Scientist: The target is the co-chaperonin GroES: MAKVNIKPLEDKILVQANEAETTTASGLVIPDTAKEKPQEGTVVAVGPGRWDEDGEKRIPLDVAEGDTVIYSKYGGTEIKYNGEEYLILSARDVLAVVSK

The starting antibody Fv, numbered sequentially along each chain, is: VH: DVKLQESGGGLVQPGGSLKLSCAASGFTFSEYFMSWVRQTPEKRLEWVAYILPKGNVTYYPDTVKGRFTISRDNAKNTLYLQMNSLKEDTAMYYCARINTLLPGGKAMDVWGAGTTVTVSS VL: DIQMTQSPSSLSASLGGKVTITCKASQDIVKRVAWYQHKPGKGPRLLIHYASTLHPGIPSRFSGSGSGRDYSFSISNLEPEDIATYYCLQGYRGFTFGGGTKLEIK

The predicted pose of the binder on its target:
């Protein structure tokens, strides 16, 4: 069974989309626009964060491995790895973290 | 009732192999991350693997990477741990459900009672 | 890998008292800390997640706090059923348990 061994850089995250639906697993209604609809996905990996202004510390992401996120895939980079599709995007493109 | 029940533990010689199973009931198994955690004779808890709901992404610490394989059969509501090249792996092995929808990320919210693996010559 | 250093390794306290256990992470884990109670013969029991959020069904005498790398867990009004070993767990990247704290009631 193939394993994902991709380490995002800086503020990037690796996301696997949940099933492509017009609604999220949380029940949110996604606007019916063909180009830029938000999606729900699972965060598979997180980067170490950007350096602070002084270059002394990493600023960690407030998105963690395993989080369920709502995101726009605009500006993200799609990749295929061992037959599975993933998206690399900036944590800035995360719109929300889903919780119960 | 939400339940996890481990099985397949036993005595095995160094270099040997063993496959653990965990039967799940009382929840929609296919929607949860699942995990194996072990307690060593020194009473340390060590995470050994977790797996995404579809079974397509797996995670391991370096201590077991390449020797252990986590897998799941969602049709049977069963989690597995294949352990190969056994060495300093004597422990009580727990199956745990990971809830990823808790505020602030993932935590193991349901655990089994464990199954014992002893590696001895 | 993220390391979790838990202190102390053992504690002895009186019924009705209060104890505090700490965990220090090797990096900022942004409150991705859970606390567990473990008794022999049973699986661990989740008490607290996200550093301070009490899991449903857990008595309010259990509490947690912290941020960044430094986290604390306390039990007030100690009861005999609190005899157990307690563990912190980081869940920011993978999982790492602290070394555990064995609590005894004298």
């Amino acid at each position: 069974m193939a394993k994902v061994n991709i380490k995002p850089l800086e503020d990037k995250i690796l996301v696997q989309a949940n099933e492509a639906e017009t609604t999220t697993a949380s029940g949110l209604v996604i606007p019916d626009t063909a180009k830029e609809k938000p999606q729900e996905g699972t965060v598979v990996a997180v980067g170490p964060g950007r350096w602070d202004e002084d270059g002394e510390k990493r600023i960690p992401l407030d998105v963690a491995e395993g989080d369920t996120v709502i995101y726009s895939k605009y500006g993200g980079t799609e990749i295929k790895y061992n037959g599975e599709e993933y998206l690399i995007l900036s944590a800035r493109d995360v719109l929300a973290v889903v919780s119960k | 009732d939400v339940k996890l029940q481990e099985s397949g533990g036993g005595l095995v010689q160094p270099g040997g192999s063993l496959k653990l199973s965990c039967a799940a009931s009382g929840f929609t198994f296919s929607e949860y991350f699942m995990s194996w955690v072990r307690q060593t004779p020194e009473k340390r808890l060590e995470w050994v693997a977790y797996i995404l709901p579809k079974g397509n992404v797996t995670y391991y610490p370096d201590t077991v990477k390449g020797r252990f394989t986590i897998s799941r059969d969602n049709a049977k509501n069963t989690l597995y741990l294949q352990m190969n090249s056994l060495k300093e792996d004597t422990a009580m092995y727990y199956c745990a459900r990971i809830n990823t929808l808790l505020p602030g990320g993932k935590a193991m919210d349901v655990w089994g009672a464990g199954t014992t693996v002893t590696v001895s010559s | 890998d993220i390391q979790m250093t838990q202190s102390p390794s053992s504690l002895s306290a009186s019924l009705g008292g209060k104890v505090t256990i700490t965990c220090k992470a090797s990096q900022d884990i942004v409150k991705r800390v859970a606390w567990y109670q473990h008794k022999p013969g049973k699986g661990p029991r989740l008490l607290i997640h996200y550093a301070s959020t009490l899991h449903p069904g857990i008595p309010s005498r259990f509490s947690g706090s912290g941020s960044g790398r430094d986290y604390s867990f306390s039990i007030s009004n100690l009861e005999p059923e609190d005899i157990a070993t307690y563990y912190c767990l980081q869940g920011y990247r993978g999982f790492t348990f602290g070394g555990g704290t064995k609590l005894e009631i004298k």

Colleague: The structures, and whether each replacement strengthens, weakens or preserves binding, are computed rather than measured.

Scientist: The first step is heavy Y50K, in CDR-H2. Should I worry that it might wreck binding?

Colleague: Yes, binding is predicted to worsen greatly. Heavy Tyr50 hydrogen-bonds to the target's Glu65, and with lysine no reliable bound arrangement emerges. Lysine could in principle pair with glutamate, but a flexible charge apparently cannot substitute for a hydroxyl held on a rigid ring.

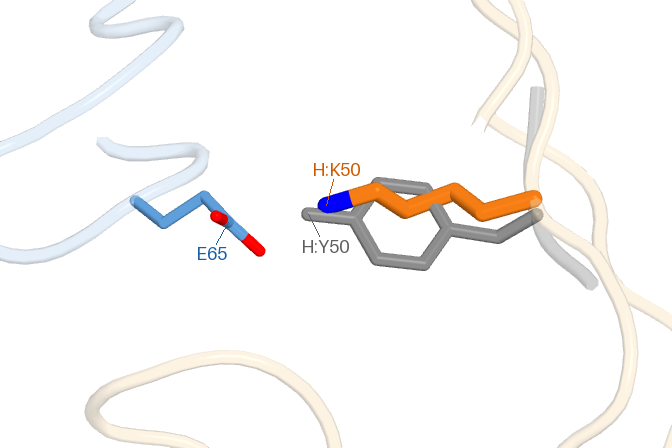
Heavy Y50K beside target Glu65, with the old side chain gray, the new one orange and target residues blue. Throughout, dashed lines are the polar contacts of just the one model drawn; the discussion ignores those that don't recur across predictions.

Scientist: Pick the word for binding with heavy K54F, in the same loop: stronger or weaker?

Colleague: Much weaker, by prediction. Heavy Lys54 only grazes the target's Glu19, yet phenylalanine leaves the docking uncertain. Losing a positive charge near an acidic residue may matter, but so slight a contact doesn't explain the drop.

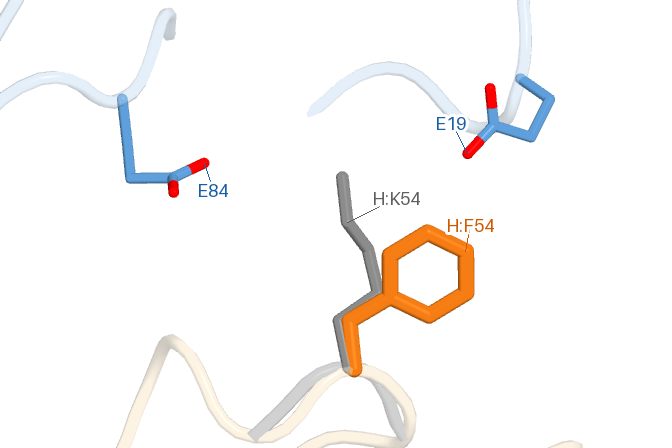
Heavy K54F with target Glu19 and Glu84.

Scientist: What is your verdict on heavy V57L, also in CDR-H2: help, hindrance or neither?

Colleague: A predicted help, and it becomes the running best. Valine rests against the target's Tyr86, while leucine keeps that contact and also reaches its Val4 and Val44. Heavy Asn56 stops packing against target Glu84, but fuller coverage of this hydrophobic patch probably outweighs that.

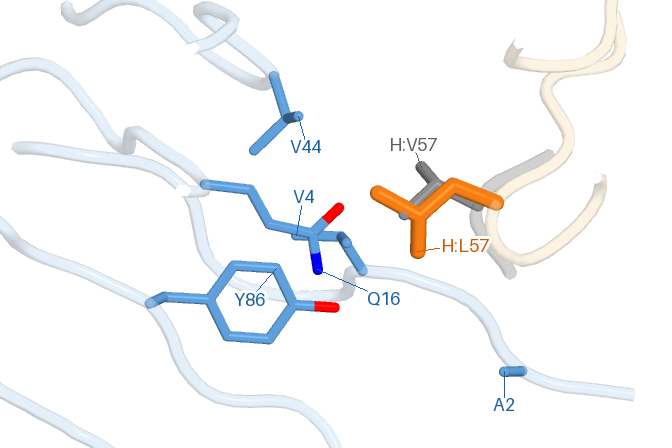
Heavy V57L with target Ala2, Val4, Gln16, Val44 and Tyr86.

Scientist: Should I be concerned about adding light G94K, in CDR-L3?

Colleague: Yes, expected binding falls sharply. The backbone of light Gly94 hydrogen-bonds to target Glu65, and the lysine variant has no convincing fit. That close approach may need glycine's small size or its freedom to bend.

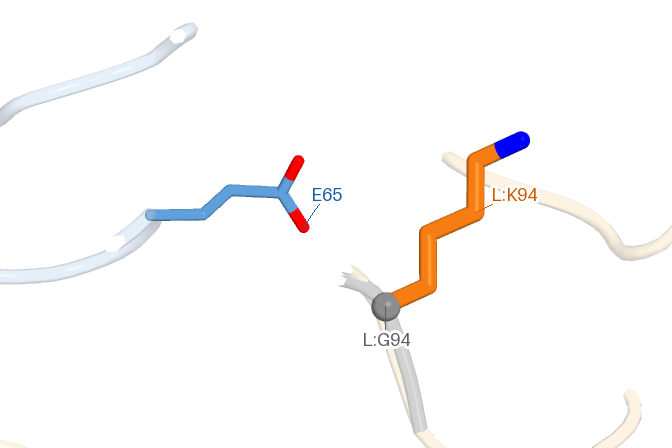
Light G94K with target Glu65.

Scientist: Stronger or weaker with light V30H, in CDR-L1?

Colleague: Far weaker, as modelled. Light Val30 sits against the target's Pro60 and Asp62, whereas with histidine the antibody cannot be placed reliably. A larger, polar ring presumably fits this spot less well than a compact nonpolar group.

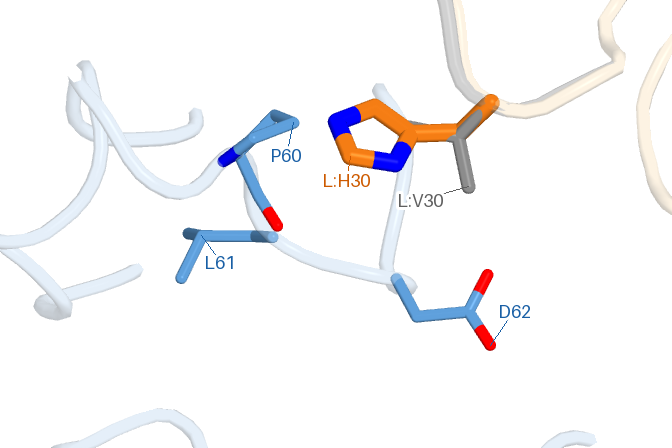
Light V30H with target Pro60, Leu61 and Asp62.

Scientist: Does light R93F, in CDR-L3, help, hinder or do neither?

Colleague: It is predicted to hinder badly. In the running best, light Arg93 only brushes target Val46, Gly47, Pro48 and Glu65. Phenylalanine gives no dependable complex. Its rigid bulk might disturb light Tyr92 and Gly94 on either side, which both hydrogen-bond to target Glu65.

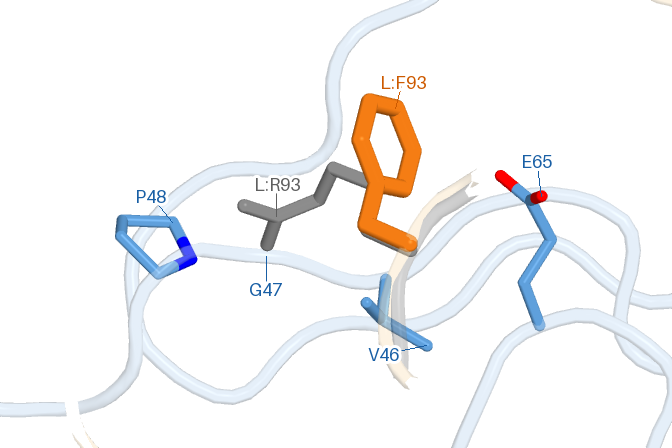
Light R93F with target Val46, Gly47, Pro48 and Glu65.

Scientist: I'm worried heavy N56D, in CDR-H2, might spoil binding. Should I be?

Colleague: Yes, the prediction is much worse. Heavy Asn56 hydrogen-bonds to target Gln16, and aspartate leaves the binding mode unresolved. It has nearly the same shape, but loses the amide's hydrogen-bond donor and brings negative charge near target Glu84. Either could hurt.

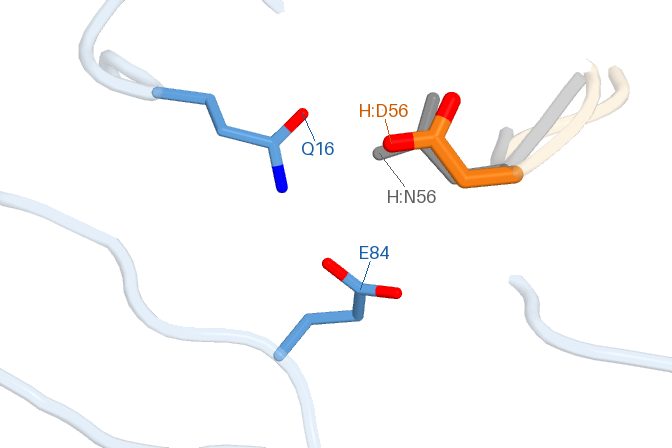
Heavy N56D with target Gln16 and Glu84.

Scientist: Which word fits light R32K, in CDR-L1: stronger or weaker?

Colleague: Weaker, by a wide computed margin. Light Arg32 forms salt bridges with the target's Asp62 and Asp67, hydrogen-bonds to that Asp62's backbone and lies against target Ala64. Lysine keeps the charge but yields no trustworthy structure. Its single amine probably cannot span both acids as arginine's broad guanidinium group does.

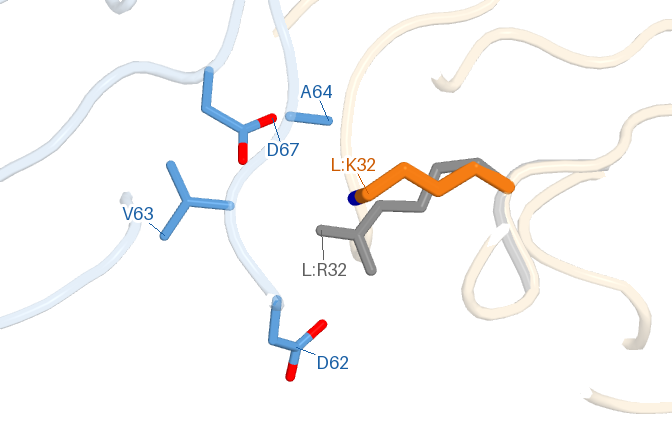
Light R32K with target Asp62, Val63, Ala64 and Asp67.

Scientist: Your verdict on heavy L101Y, in CDR-H3?

Colleague: A large predicted hindrance. Heavy Leu101 nestles against target Lys100, and their backbones share a hydrogen bond. With tyrosine, the placement becomes doubtful, perhaps because the larger ring pushes those backbones apart.

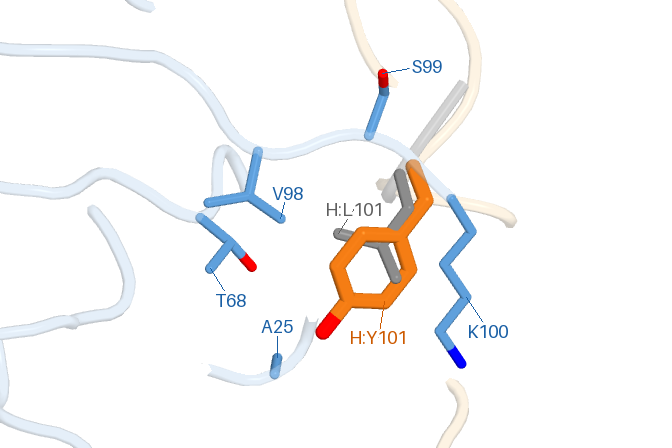
Heavy L101Y with target Ala25, Thr68, Val98, Ser99 and Lys100.

Scientist: Should I worry about heavy N99D, in the same loop?

Colleague: No, it is expected to enhance binding, and it joins heavy Leu57 in the running best. Asparagine has no consistent target contact, while aspartate forms a salt bridge with target Lys100. That pairing seems to outweigh two losses: heavy Phe33's contact with target Thr42, and heavy Lys106's salt bridge with target Glu65.

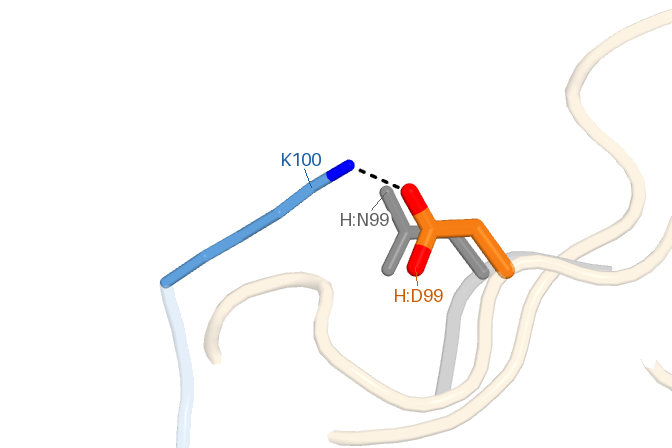
Heavy N99D with target Lys100.

Scientist: The next step is light V30R. Stronger or weaker?

Colleague: Predicted binding is much weaker. Where valine lies against target Pro60 and Asp62, arginine produces no settled arrangement, despite the acid on offer. Together with histidine, this suggests that compact shape matters more here than a possible polar partner.

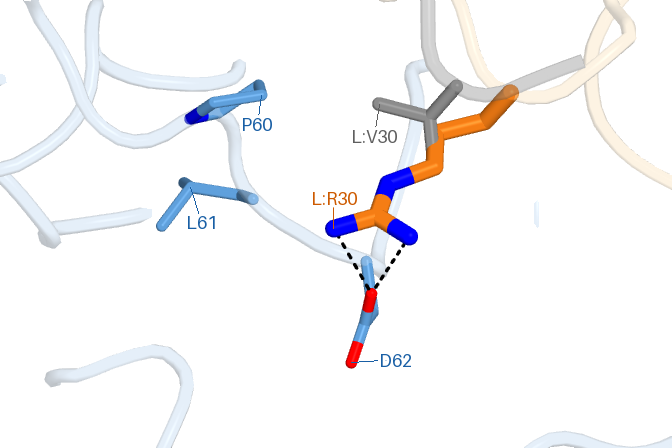
Light V30R with target Pro60, Leu61 and Asp62.

Scientist: Is heavy N56S a help, a hindrance or neither?

Colleague: A major hindrance in the predictions, with no clear docking. Serine is neutral, so charge alone cannot account for both results here. Asparagine's amide probably supplies both the reach and the chemistry for the hydrogen bond to target Gln16.

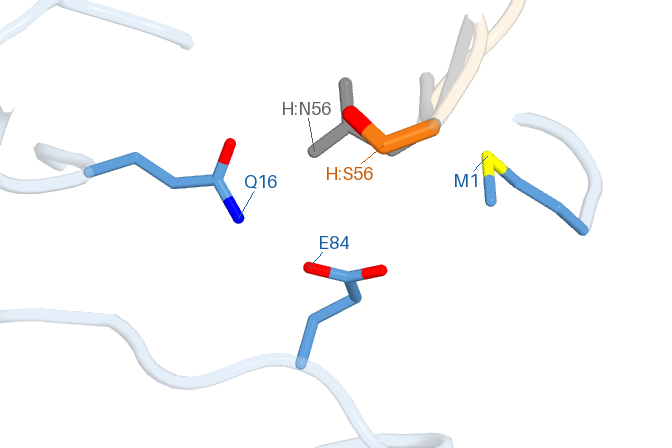
Heavy N56S with target Met1, Gln16 and Glu84.

Scientist: Is light R32Y cause for concern?

Colleague: Yes, modelled binding is far worse. Tyrosine still touches target Ala64 and hydrogen-bonds to the target's Asp67 and Asp62 backbone, but both salt bridges disappear. Elsewhere, heavy Phe33 regains target Thr42, and light Arg93 engages target Val46 and Gly47. However, light Tyr92 loses its contact with target Val46 and its backbone bond to target Glu65, and heavy Tyr59 no longer rests on that glutamate. The new contacts apparently cannot repay those losses.

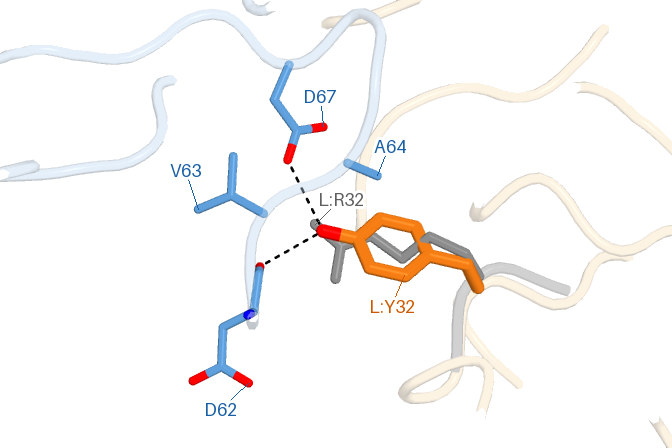
Light R32Y with target Asp62, Val63, Ala64 and Asp67.

Scientist: And light R32L: stronger or weaker?

Colleague: Far weaker, as computed, with no credible bound structure. Leucine might cover target Ala64, but offers nothing to the two aspartates. All three replacements point to a need for arginine's charge and geometry together.

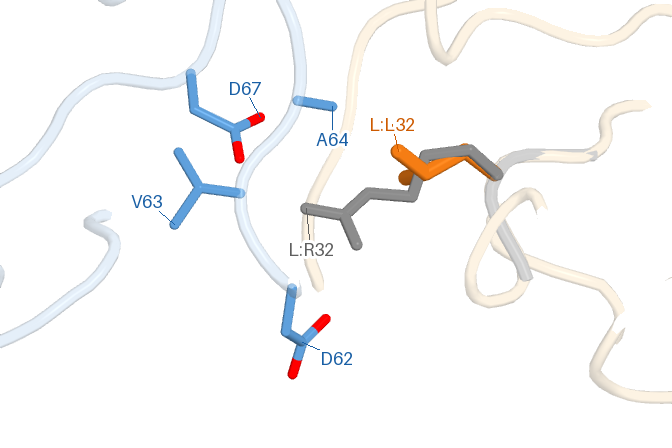
Light R32L with target Asp62, Val63, Ala64 and Asp67.

Scientist: Could you give me your verdict on light R93V?

Colleague: A predicted help, carried into the running best. Like arginine, valine only skims target Val46 and Glu65, so its own contacts don't explain the gain. Elsewhere, heavy Asn56 packs against target Glu84 again, and heavy Lys106 recovers its salt bridge with target Glu65. A small branched residue may settle this loop where bulky phenylalanine does not.

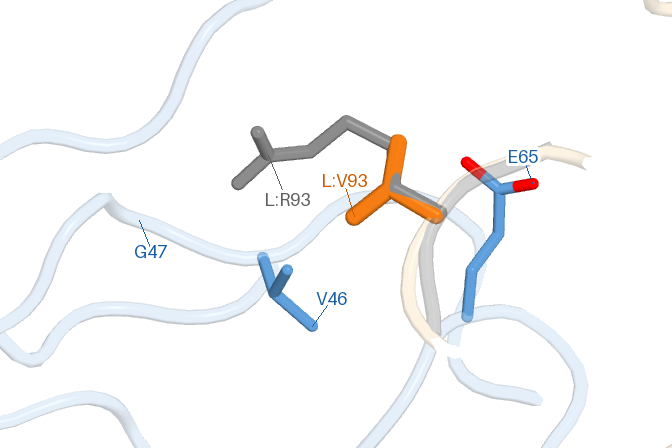
Light R93V with target Val46, Gly47 and Glu65.

Scientist: I'm worried heavy L57I might damage binding. Should I be?

Colleague: No, predicted binding is about the same, and leucine stays. In the running best, leucine touches target Ala2, Val4 and Val44. Isoleucine keeps both valines and trades the alanine for target Tyr86, which looks like an even exchange.

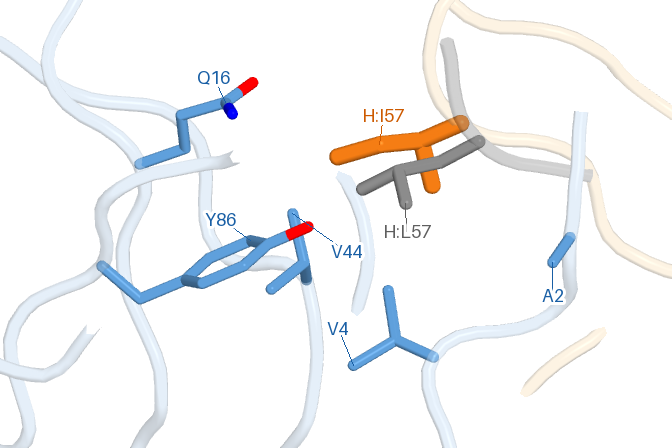
Heavy L57I with target Ala2, Val4, Gln16, Val44 and Tyr86.

Scientist: Which design is best overall?

Colleague: The one with heavy V57L, heavy N99D and light R93V, predicted to bind far better than the start: VH: DVKLQESGGGLVQPGGSLKLSCAASGFTFSEYFMSWVRQTPEKRLEWVAYILPKGNLTYYPDTVKGRFTISRDNAKNTLYLQMNSLKEDTAMYYCARIDTLLPGGKAMDVWGAGTTVTVSS VL: DIQMTQSPSSLSASLGGKVTITCKASQDIVKRVAWYQHKPGKGPRLLIHYASTLHPGIPSRFSGSGSGRDYSFSISNLEPEDIATYYCLQGYVGFTFGGGTKLEIK

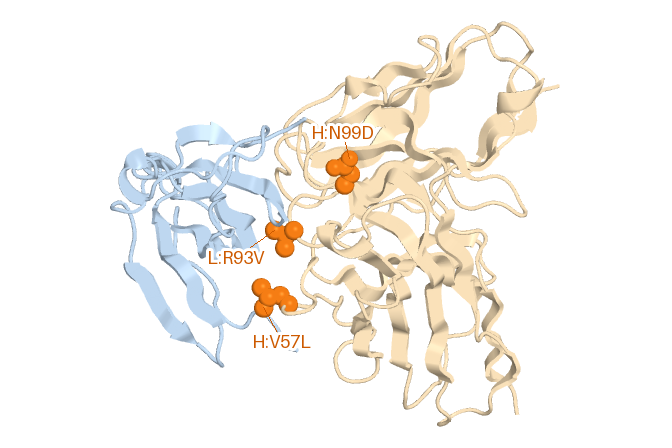
The whole final complex, with the target pale blue, the binder pale orange and side chains that differ from the start as orange spheres.

Scientist: So what does this target want from a binder?

Colleague: The predictions favor precise partners for its acidic residues. Light Arg32 bridges target Asp62 and Asp67. Target Glu65 is held by hydrogen bonds from heavy Tyr50 and the backbones of light Tyr92 and Gly94, plus the charge of heavy Lys106. Nearby, compact light Val30 suits target Pro60.

They also favor leucine or isoleucine at heavy position 57 against target Val4 and Val44, and the amide of heavy Asn56 facing target Gln16 and Glu84. Target Lys100 is best met by heavy Asp99 for charge and heavy Leu101 for packing and backbone pairing. At light position 93, small valine is preferred.

They argue against aromatic rings at heavy positions 54 and 101 or light position 93, and against large polar side chains at light positions 30 and 94. Nor do they favor lysine for heavy Tyr50 or light Arg32: an opposite charge seems to be of little use without the shape to position it.